# An antibody Fv against a Suillus placidus Smr domain-containing protein

The target was an Smr domain-containing protein from Suillus placidus, and the sequence used may be just one domain of it.

Target sequence: MPVAIGSHERPATRAPEVPVAHVVIDPHEDPKSLRLKATQEGDRMGKCFKERNEAKARNEQQRAKELTHRGEAHRVNMMLLDKEASAKIFQENNQDRRNEVDLHGLYVSEARSYFDISVQGARDRKESSLRVIVGKT

Starting Fv: VH: QVQLVQSGSELKKPGASVRISCKASGYTFTNYAINWVRQAPGQGLEWMGWILTSAGVPTYAQAFTGRFVFSLDTSVNTAYLQINSLEAGDTAVYYCARENPLLGRALDYWGQGTLVTVSS VL: QSALTQPPSASGSPGQSVTISCTGTSSDVGRYRLVSWYQQHPGSAPKLIIYEVSRRPSGVPDRFSGSKSGNTASLTVSGLQAEDEADYYCSSYLTVFKFVFGGGTKLTVL

Predicted starting complex, target first:
Amino acid sequence: MPVAIGSHERPATRAPEVPVAHVVIDPHEDPKSLRLKATQEGDRMGKCFKERNEAKARNEQQRAKELTHRGEAHRVNMMLLDKEASAKIFQENNQDRRNEVDLHGLYVSEARSYFDISVQGARDRKESSLRVIVGKT
Amino acid sequence: QVQLVQSGSELKKPGASVRISCKASGYTFTNYAINWVRQAPGQGLEWMGWILTSAGVPTYAQAFTGRFVFSLDTSVNTAYLQINSLEAGDTAVYYCARENPLLGRALDYWGQGTLVTVSS
Amino acid sequence: QSALTQPPSASGSPGQSVTISCTGTSSDVGRYRLVSWYQQHPGSAPKLIIYEVSRRPSGVPDRFSGSKSGNTASLTVSGLQAEDEADYYCSSYLTVFKFVFGGGTKLTVL
Repeated sequence: MPVAIGSHERPATRAPEVPVAHVVIDPHEDPKSLRLKATQEGDRMGKCFKERNEAKARNEQQRAKELTHRGEAHRVNMMLLDKEASAKIFQENNQDRRNEVDLHGLYVSEARSYFDISVQGARDRKESSLRVIVGKT
Repeated sequence: QVQLVQSGSELKKPGASVRISCKASGYTFTNYAINWVRQAPGQGLEWMGWILTSAGVPTYAQAFTGRFVFSLDTSVNTAYLQINSLEAGDTAVYYCARENPLLGRALDYWGQGTLVTVSS
Repeated sequence: QSALTQPPSASGSPGQSVTISCTGTSSDVGRYRLVSWYQQHPGSAPKLIIYEVSRRPSGVPDRFSGSKSGNTASLTVSGLQAEDEADYYCSSYLTVFKFVFGGGTKLTVL
């Protein structure tokens, strides 16, 4: 009988290990500060991937792998900061709305997602219309 | 109709692994994060973390960083919870729940739960 | 996770009102209107009954109401009915890394 050795030492082998996020989020932090931090993480991610491409061009495979892993960690941090920021922006913009959703201050992909959810919510409440704010006017 | 259907109950020995599935239907899967919640027998609800379904990025509560792995297959609108190196204390019902950003990120729809029993 | 304090039990007779408290801190319940309440009958998954402190999802009767004052959120069940006998959990969102449940309150209808 083969022992189930893999059940004790087997990593989560099919998916690459997702980097643990190392970003600290102050619950009191405003969305603009969160967006700035996300941009900084995006810049660090971009630097890592540029250096990875240079390492690949020099046939430095292990260094390229390490840079890929570090770049992905920055990508994860950036995404989590943006998720927190978008949630706060949406909450602040829509506290007392009636048949209205305010999407200003959101990135296009965030706005598309919130729009789809808002339309479904209006349908569930059987509302005939929904006003949408997408920019500052 | 929004629905989250989880895989069936599991009986496992300590040291084994288990993978629980949570199949979503009736809504756009990638618009809503999936949260995982544990409830040990006779105990309260314990938040384990969530996964961002638009990008497959998991976030774990501090107590669940390690042996617990969240993942997705967006082609079949399914979230997964894998628990490695099972311990007796992992015996619980595990729920998936949809996070709704319009509702203050409340958990508006829940799966039926999956009982995992870890017994020697 | 017991960052939110609820009484372990509450009771009332049919037709009465019962209030369940959920006490947090100035950093969660006291700061945000991101408090939710969940009802769980034995053997069933939780169900969302209150979000954003006081709002009801579609299909939840208006005899369920919520409020907060300072660091304490409250769920009030008026016109108490037998089917209200269940466990009730509050929750609060803090950050993408931290969402907490209260310890739960068993509501008994006498």

Nothing was measured at the bench: all structures and all effects on binding are a model's predictions. Heavy-chain residues carry the prefix H:, light-chain residues L:, and target residues none. Numbering is sequential along each chain.

The starting design lay across two helical stretches and the neighbouring loops. CDR-H2 covered V76, M79, L80 and K83 on one stretch, while CDR-H1 and the tip of CDR-H3 met S113, Y114 and I117 on the other. The light chain followed the loop from A21 to H28 and hydrogen-bonded to E84 through L:Y93 and the backbone of L:V96.

## The heavy-chain loops and the light-chain rim

The first mutant combined H:Y32W in CDR-H1 with H:L102F in CDR-H3. Both original residues rested against I117, and the leucine also met F90. By the model, the mutant was far less likely to bind than the starting design. It could not be placed on the target with confidence, so its contacts are unknown. Two larger side chains may have crowded I117, but their effects cannot be separated.

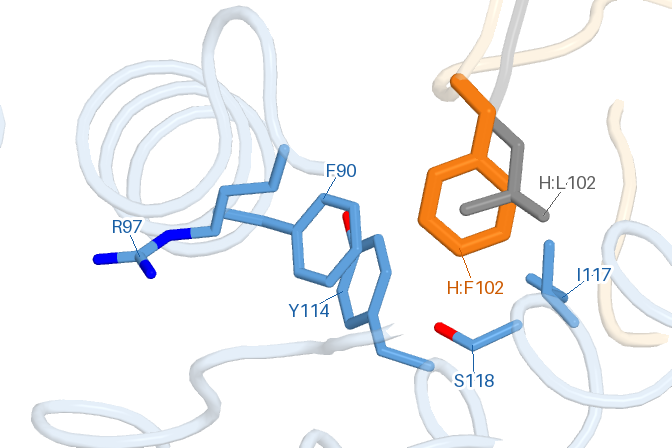
H:L102F with F90, Y114, I117 and S118, showing the old side chain in gray, the new one in orange and target residues in blue. Throughout, dashed lines are the polar contacts of just the one model drawn; the description keeps to bonds found in a majority of the models.

Next came H:N31D with H:L52V. The CDR-H1 asparagine had hydrogen-bonded to S113 and touched I117, and the CDR-H2 leucine had lain against K83. The predicted chance of binding fell steeply. H:D31 lost the hydrogen bond and only grazed I117, while H:V52 hardly reached M79 and K83. Aspartate may be unwelcome near the acidic D116, and valine may be too short.

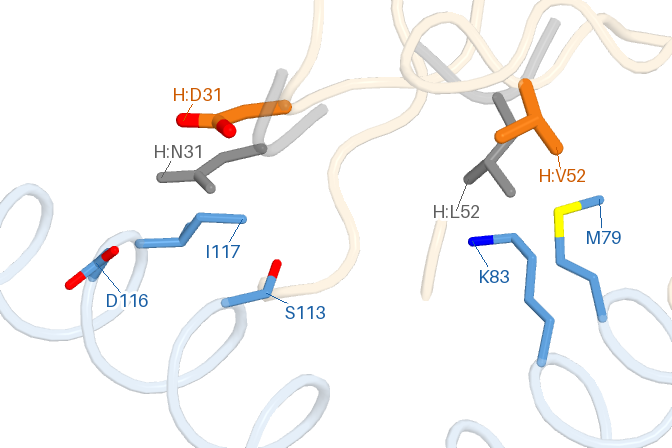
H:N31D and H:L52V near M79, K83, S113, D116 and I117.

H:P101W and L:Y32E replaced a CDR-H3 proline that sat against Y114 and I117 and a CDR-L1 tyrosine that covered P27 and hydrogen-bonded to its backbone. The model judged this pair less likely to bind. The pose shifted, putting the tryptophan against K83 and leaving the glutamate just brushing H28. Giving up both original sets of contacts probably contributed.

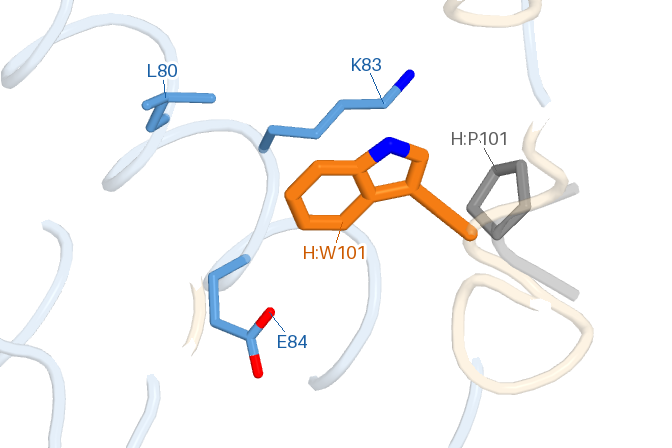
H:P101W near L80, K83 and E84, with the old binder overlaid on the new pose.

L:L34I changed a CDR-L1 leucine that touched Q91. Binding was predicted to be about as likely as before, and the starting design was retained. Isoleucine made only a glancing contact with Q91. Elsewhere H:L102 picked up S118 and L:Y32 no longer lay against P27, so small gains and losses may have cancelled.

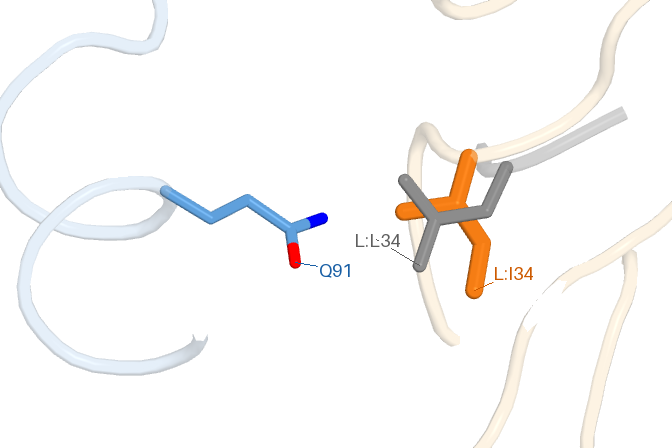
L:L34I beside Q91.

H:V57R was paired with L:R31T. The CDR-H2 valine had covered V76, M79 and L80, and the CDR-L1 arginine had leaned on H28 and hydrogen-bonded to it. This mutant was less likely to bind, by the model. H:R57 kept only V76 from that hydrophobic patch and came close to the positive R75, while L:T31 met P27 instead of H28. A new salt bridge from H:E99 to K83 apparently did not offset the repulsion and lost contacts.

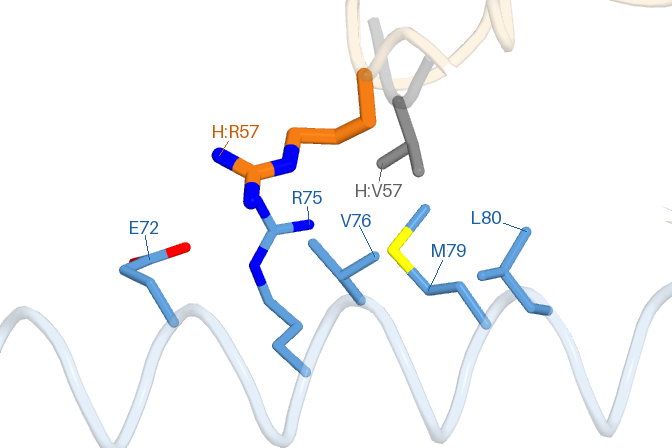
H:V57R among R75, V76, M79 and L80.

Another mutant carried H:N31H and L:R31Y, replacing the hydrogen-bond partners of S113 and H28. The model rated it more likely to bind, and it became the best design so far, carrying both mutations forward. H:H31 spread across S113, D116 and I117, and L:Y31 lay against H28. H:L102 also gained S118, and L:V96 gained K83. Broad ring contacts may have outweighed the lost hydrogen bonds, though neither mutation can be credited alone.

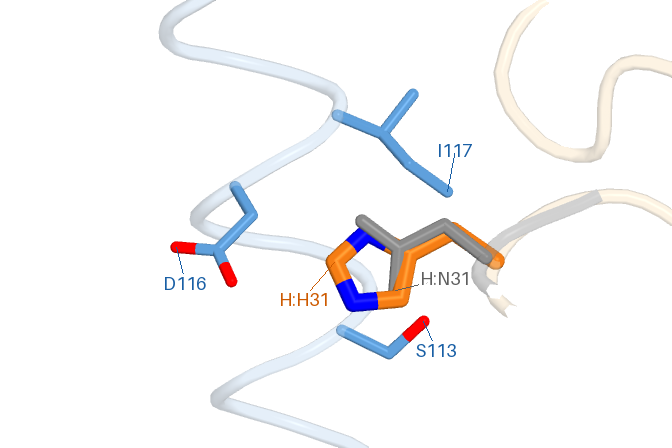
H:N31H alongside S113, D116 and I117.

## The I117 and V76 patches

On this new background, H:Y32W was combined with H:V57L. The tyrosine touched I117, and the valine touched V76 and M79. Binding became far less likely in the model. Tryptophan still met I117 and leucine extended to L80, but H:H31 lost its contact with I117. The bulky indole may have displaced its neighbour, although tryptophan was never tried alone and the contacts hardly explain so large a drop.

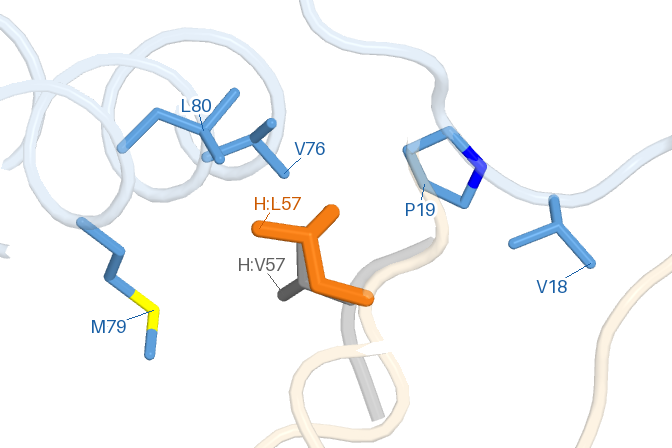
H:V57L near V18, V76, M79 and L80.

H:Y32I changed the same tyrosine over I117 on its own. Compared with the best design so far, it was predicted to be less likely to bind. Isoleucine kept the I117 contact, and L:Y31 even gained P27 and a hydrogen bond to the H28 backbone. The contacts do not account for the loss; perhaps a branched side chain supports CDR-H1 less well than tyrosine's flat ring.

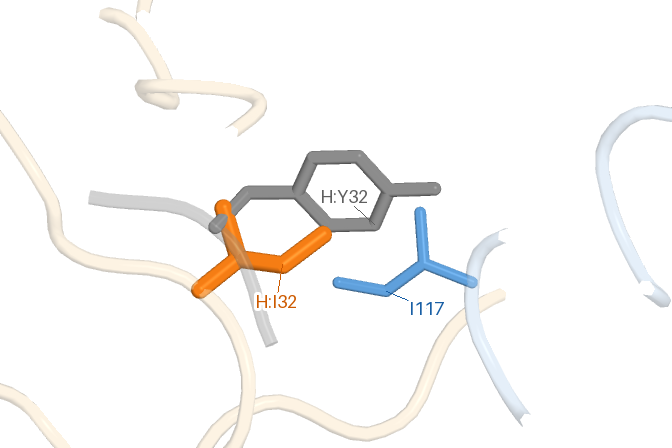
H:Y32I next to I117.

## CDR-L3 between I25 and E84

L:T95Q lengthened a side chain that nestled against I25 and P27. The model gave this mutant a lower chance of binding. Glutamine found no lasting partner, the hydrogen bonds from L:Y32 to the P27 backbone and from the L:V96 backbone to E84 disappeared, and L:L34 left Q91. The compact threonine probably helped seat the light chain as a whole.

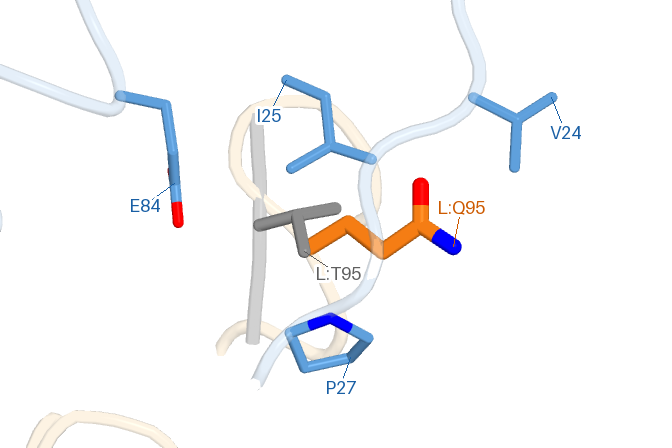
L:T95Q near I25, P27 and E84.

L:Y31H and L:V96E followed. The tyrosine had lain against H28, and the valine had touched K83 and E84 while hydrogen-bonding to E84 through its backbone. By the model, the pair was far less likely to bind. Histidine stayed with H28, but in a shifted pose the glutamate only skimmed V23, V24 and I25. L:L34 lost Q91 and L:T95 lost I25. Repulsion from E84 is a plausible cause, though the histidine may share responsibility.

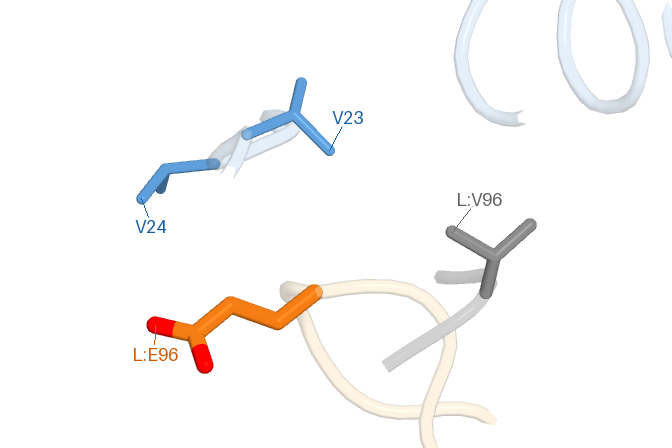
L:V96E near V23 and V24, with the old binder overlaid on the new pose.

H:L52D with L:V96F altered the leucine against K83 and that same valine over K83 and E84. Predicted binding was less likely than for the best design so far. Aspartate formed a salt bridge with K83, and phenylalanine met L80 and E84 but lacked the backbone hydrogen bond. The new charge pair may not have repaid the loss of that bond and of leucine's nonpolar contact.

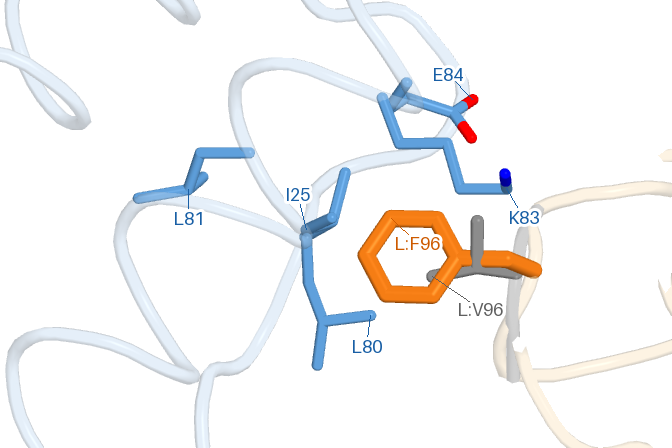
L:V96F among I25, L80, K83 and E84.

## CDR-H1 and CDR-H2 on the helices

H:Y32F removed the hydroxyl from the tyrosine resting on I117. The modelled likelihood of binding was essentially unchanged, and the mutation was not carried forward. Phenylalanine kept the I117 contact, while L:F97 lost A21. Taken with the isoleucine and tryptophan mutants, this suggests that a ring of this size matters and the hydroxyl does not.

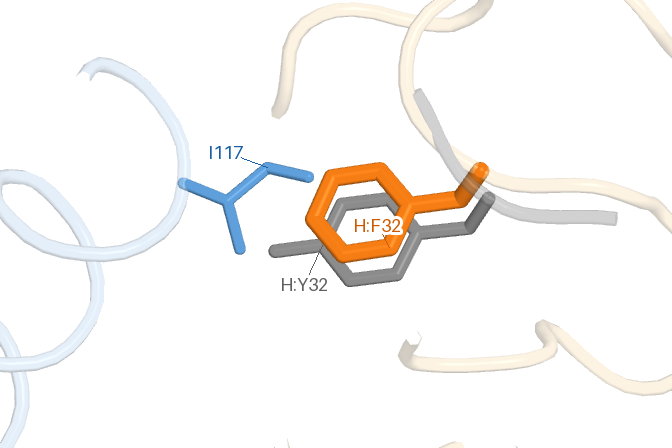
H:Y32F next to I117.

H:L52M exchanged the leucine against K83 for a longer, unbranched side chain. The mutant was more likely to bind, by the model, and became the best design so far. Methionine retained K83 and added M79. A flexible nonpolar chain probably spans M79 and the hydrocarbon stem of the lysine, which the shorter valine and aspartate had not done.

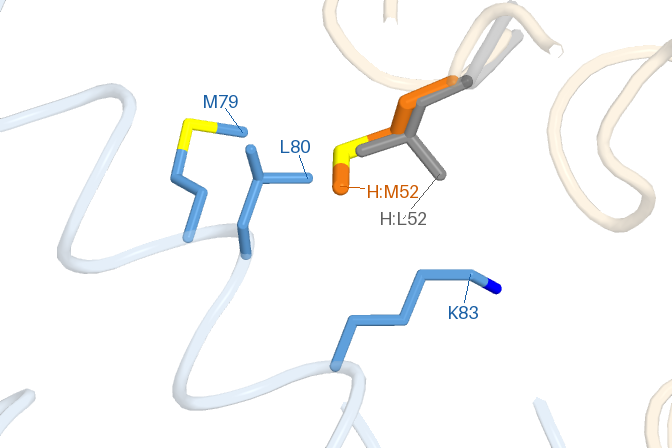
H:L52M with M79, L80 and K83.

## CDR-L2 and the CDR3 loops

L:R55S was combined with L:F97W. The CDR-L2 arginine had hydrogen-bonded to the Q95 backbone while sitting near the positive R97, and the CDR-L3 phenylalanine had nestled among A21, V23, I25 and L80. The model found the mutant less likely to bind. Serine made no persistent contact, tryptophan traded A21 for H22, and H:P58 lost V18. Any relief of repulsion seems to have been outweighed by the missing hydrogen bond or a poorer fit of the larger ring.

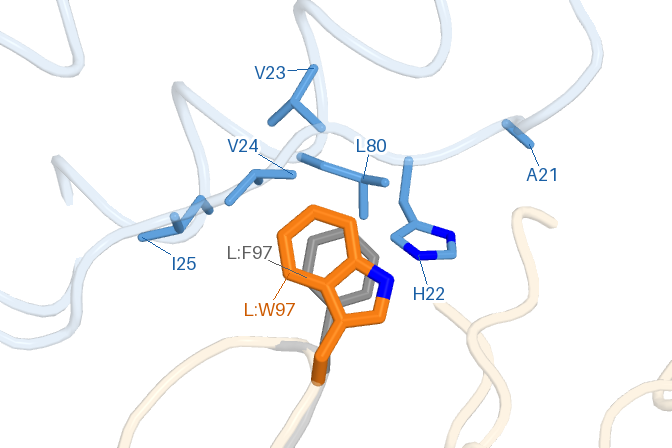
L:F97W among A21, H22, V23, I25 and L80.

H:R105E was paired with L:E52W. The CDR-H3 arginine had formed a salt bridge with E84 and touched A87, but lay close to the like-charged K83; the CDR-L2 glutamate had no stable partner on the target. The predicted likelihood of binding rose, and both mutations were kept. H:E105 formed a salt bridge with K83, and L:W52 lay across F90, Q91 and N94. L:R33 gained a hydrogen bond to the P27 backbone, though it also neared the positive K88. Turning repulsion into attraction and covering new surface could each have helped, and their shares are unknown.

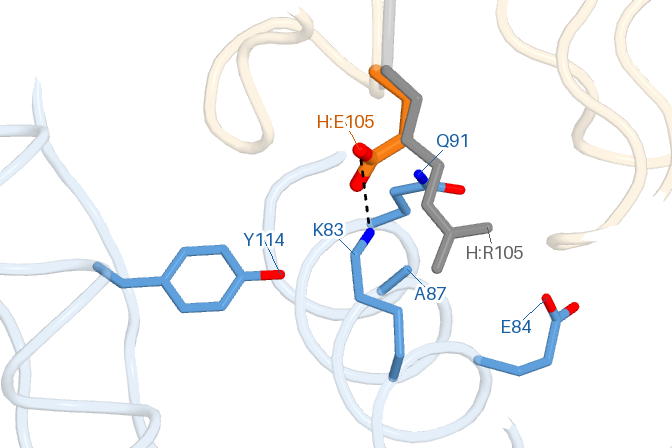
H:R105E near K83, E84 and A87.

## The resulting complex

That last mutant was the best design overall, carrying H:N31H, H:L52M, H:R105E, L:R31Y and L:E52W. The model placed its interface confidently and judged it far more likely to bind than the starting design.

Final Fv: VH: QVQLVQSGSELKKPGASVRISCKASGYTFTHYAINWVRQAPGQGLEWMGWIMTSAGVPTYAQAFTGRFVFSLDTSVNTAYLQINSLEAGDTAVYYCARENPLLGEALDYWGQGTLVTVSS VL: QSALTQPPSASGSPGQSVTISCTGTSSDVGYYRLVSWYQQHPGSAPKLIIYWVSRRPSGVPDRFSGSKSGNTASLTVSGLQAEDEADYYCSSYLTVFKFVFGGGTKLTVL

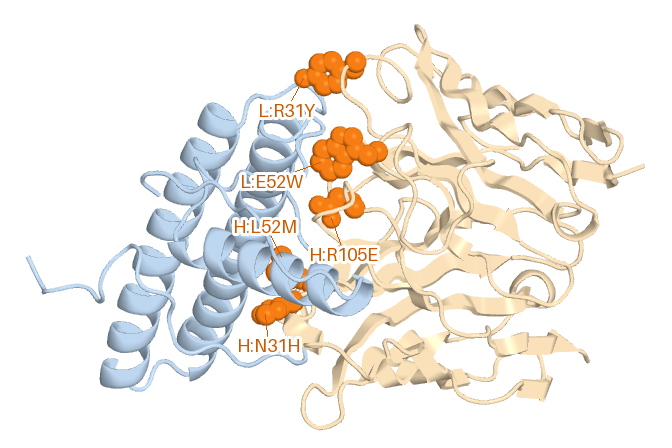
The final complex, with the target in pale blue, the binder in pale orange and side chains that differ from the start as orange spheres.

## What the target wants

On the central helix, the predictions favor nonpolar cover for V76, M79, L80 and the stem of K83, supplied by H:W50, H:M52 and H:V57. Methionine at H:52 was the only gain traced to a single mutation. The charge of K83 was met by glutamates at H:99 and H:105, while E84 took hydrogen bonds from L:Y93 and the L:V96 backbone.

Around I117, they favor tyrosine or phenylalanine at H:32, with H:P101 and H:L102 left in place. Rings at H:31, L:31 and L:52 suited the surfaces at D116, H28 and F90 to N94, although each arrived with another mutation. The loop from A21 to P27 was best served by a compact threonine at L:95 and phenylalanine at L:97.

The predictions argue directly against isoleucine at H:32 and glutamine at L:95. On the weaker evidence of paired mutations, they also discourage extra bulk at H:32, H:101 and H:102, short side chains at H:52, positive charge near R75, negative charge near D116 or at L:96, and changes that break the backbone hydrogen bond to E84.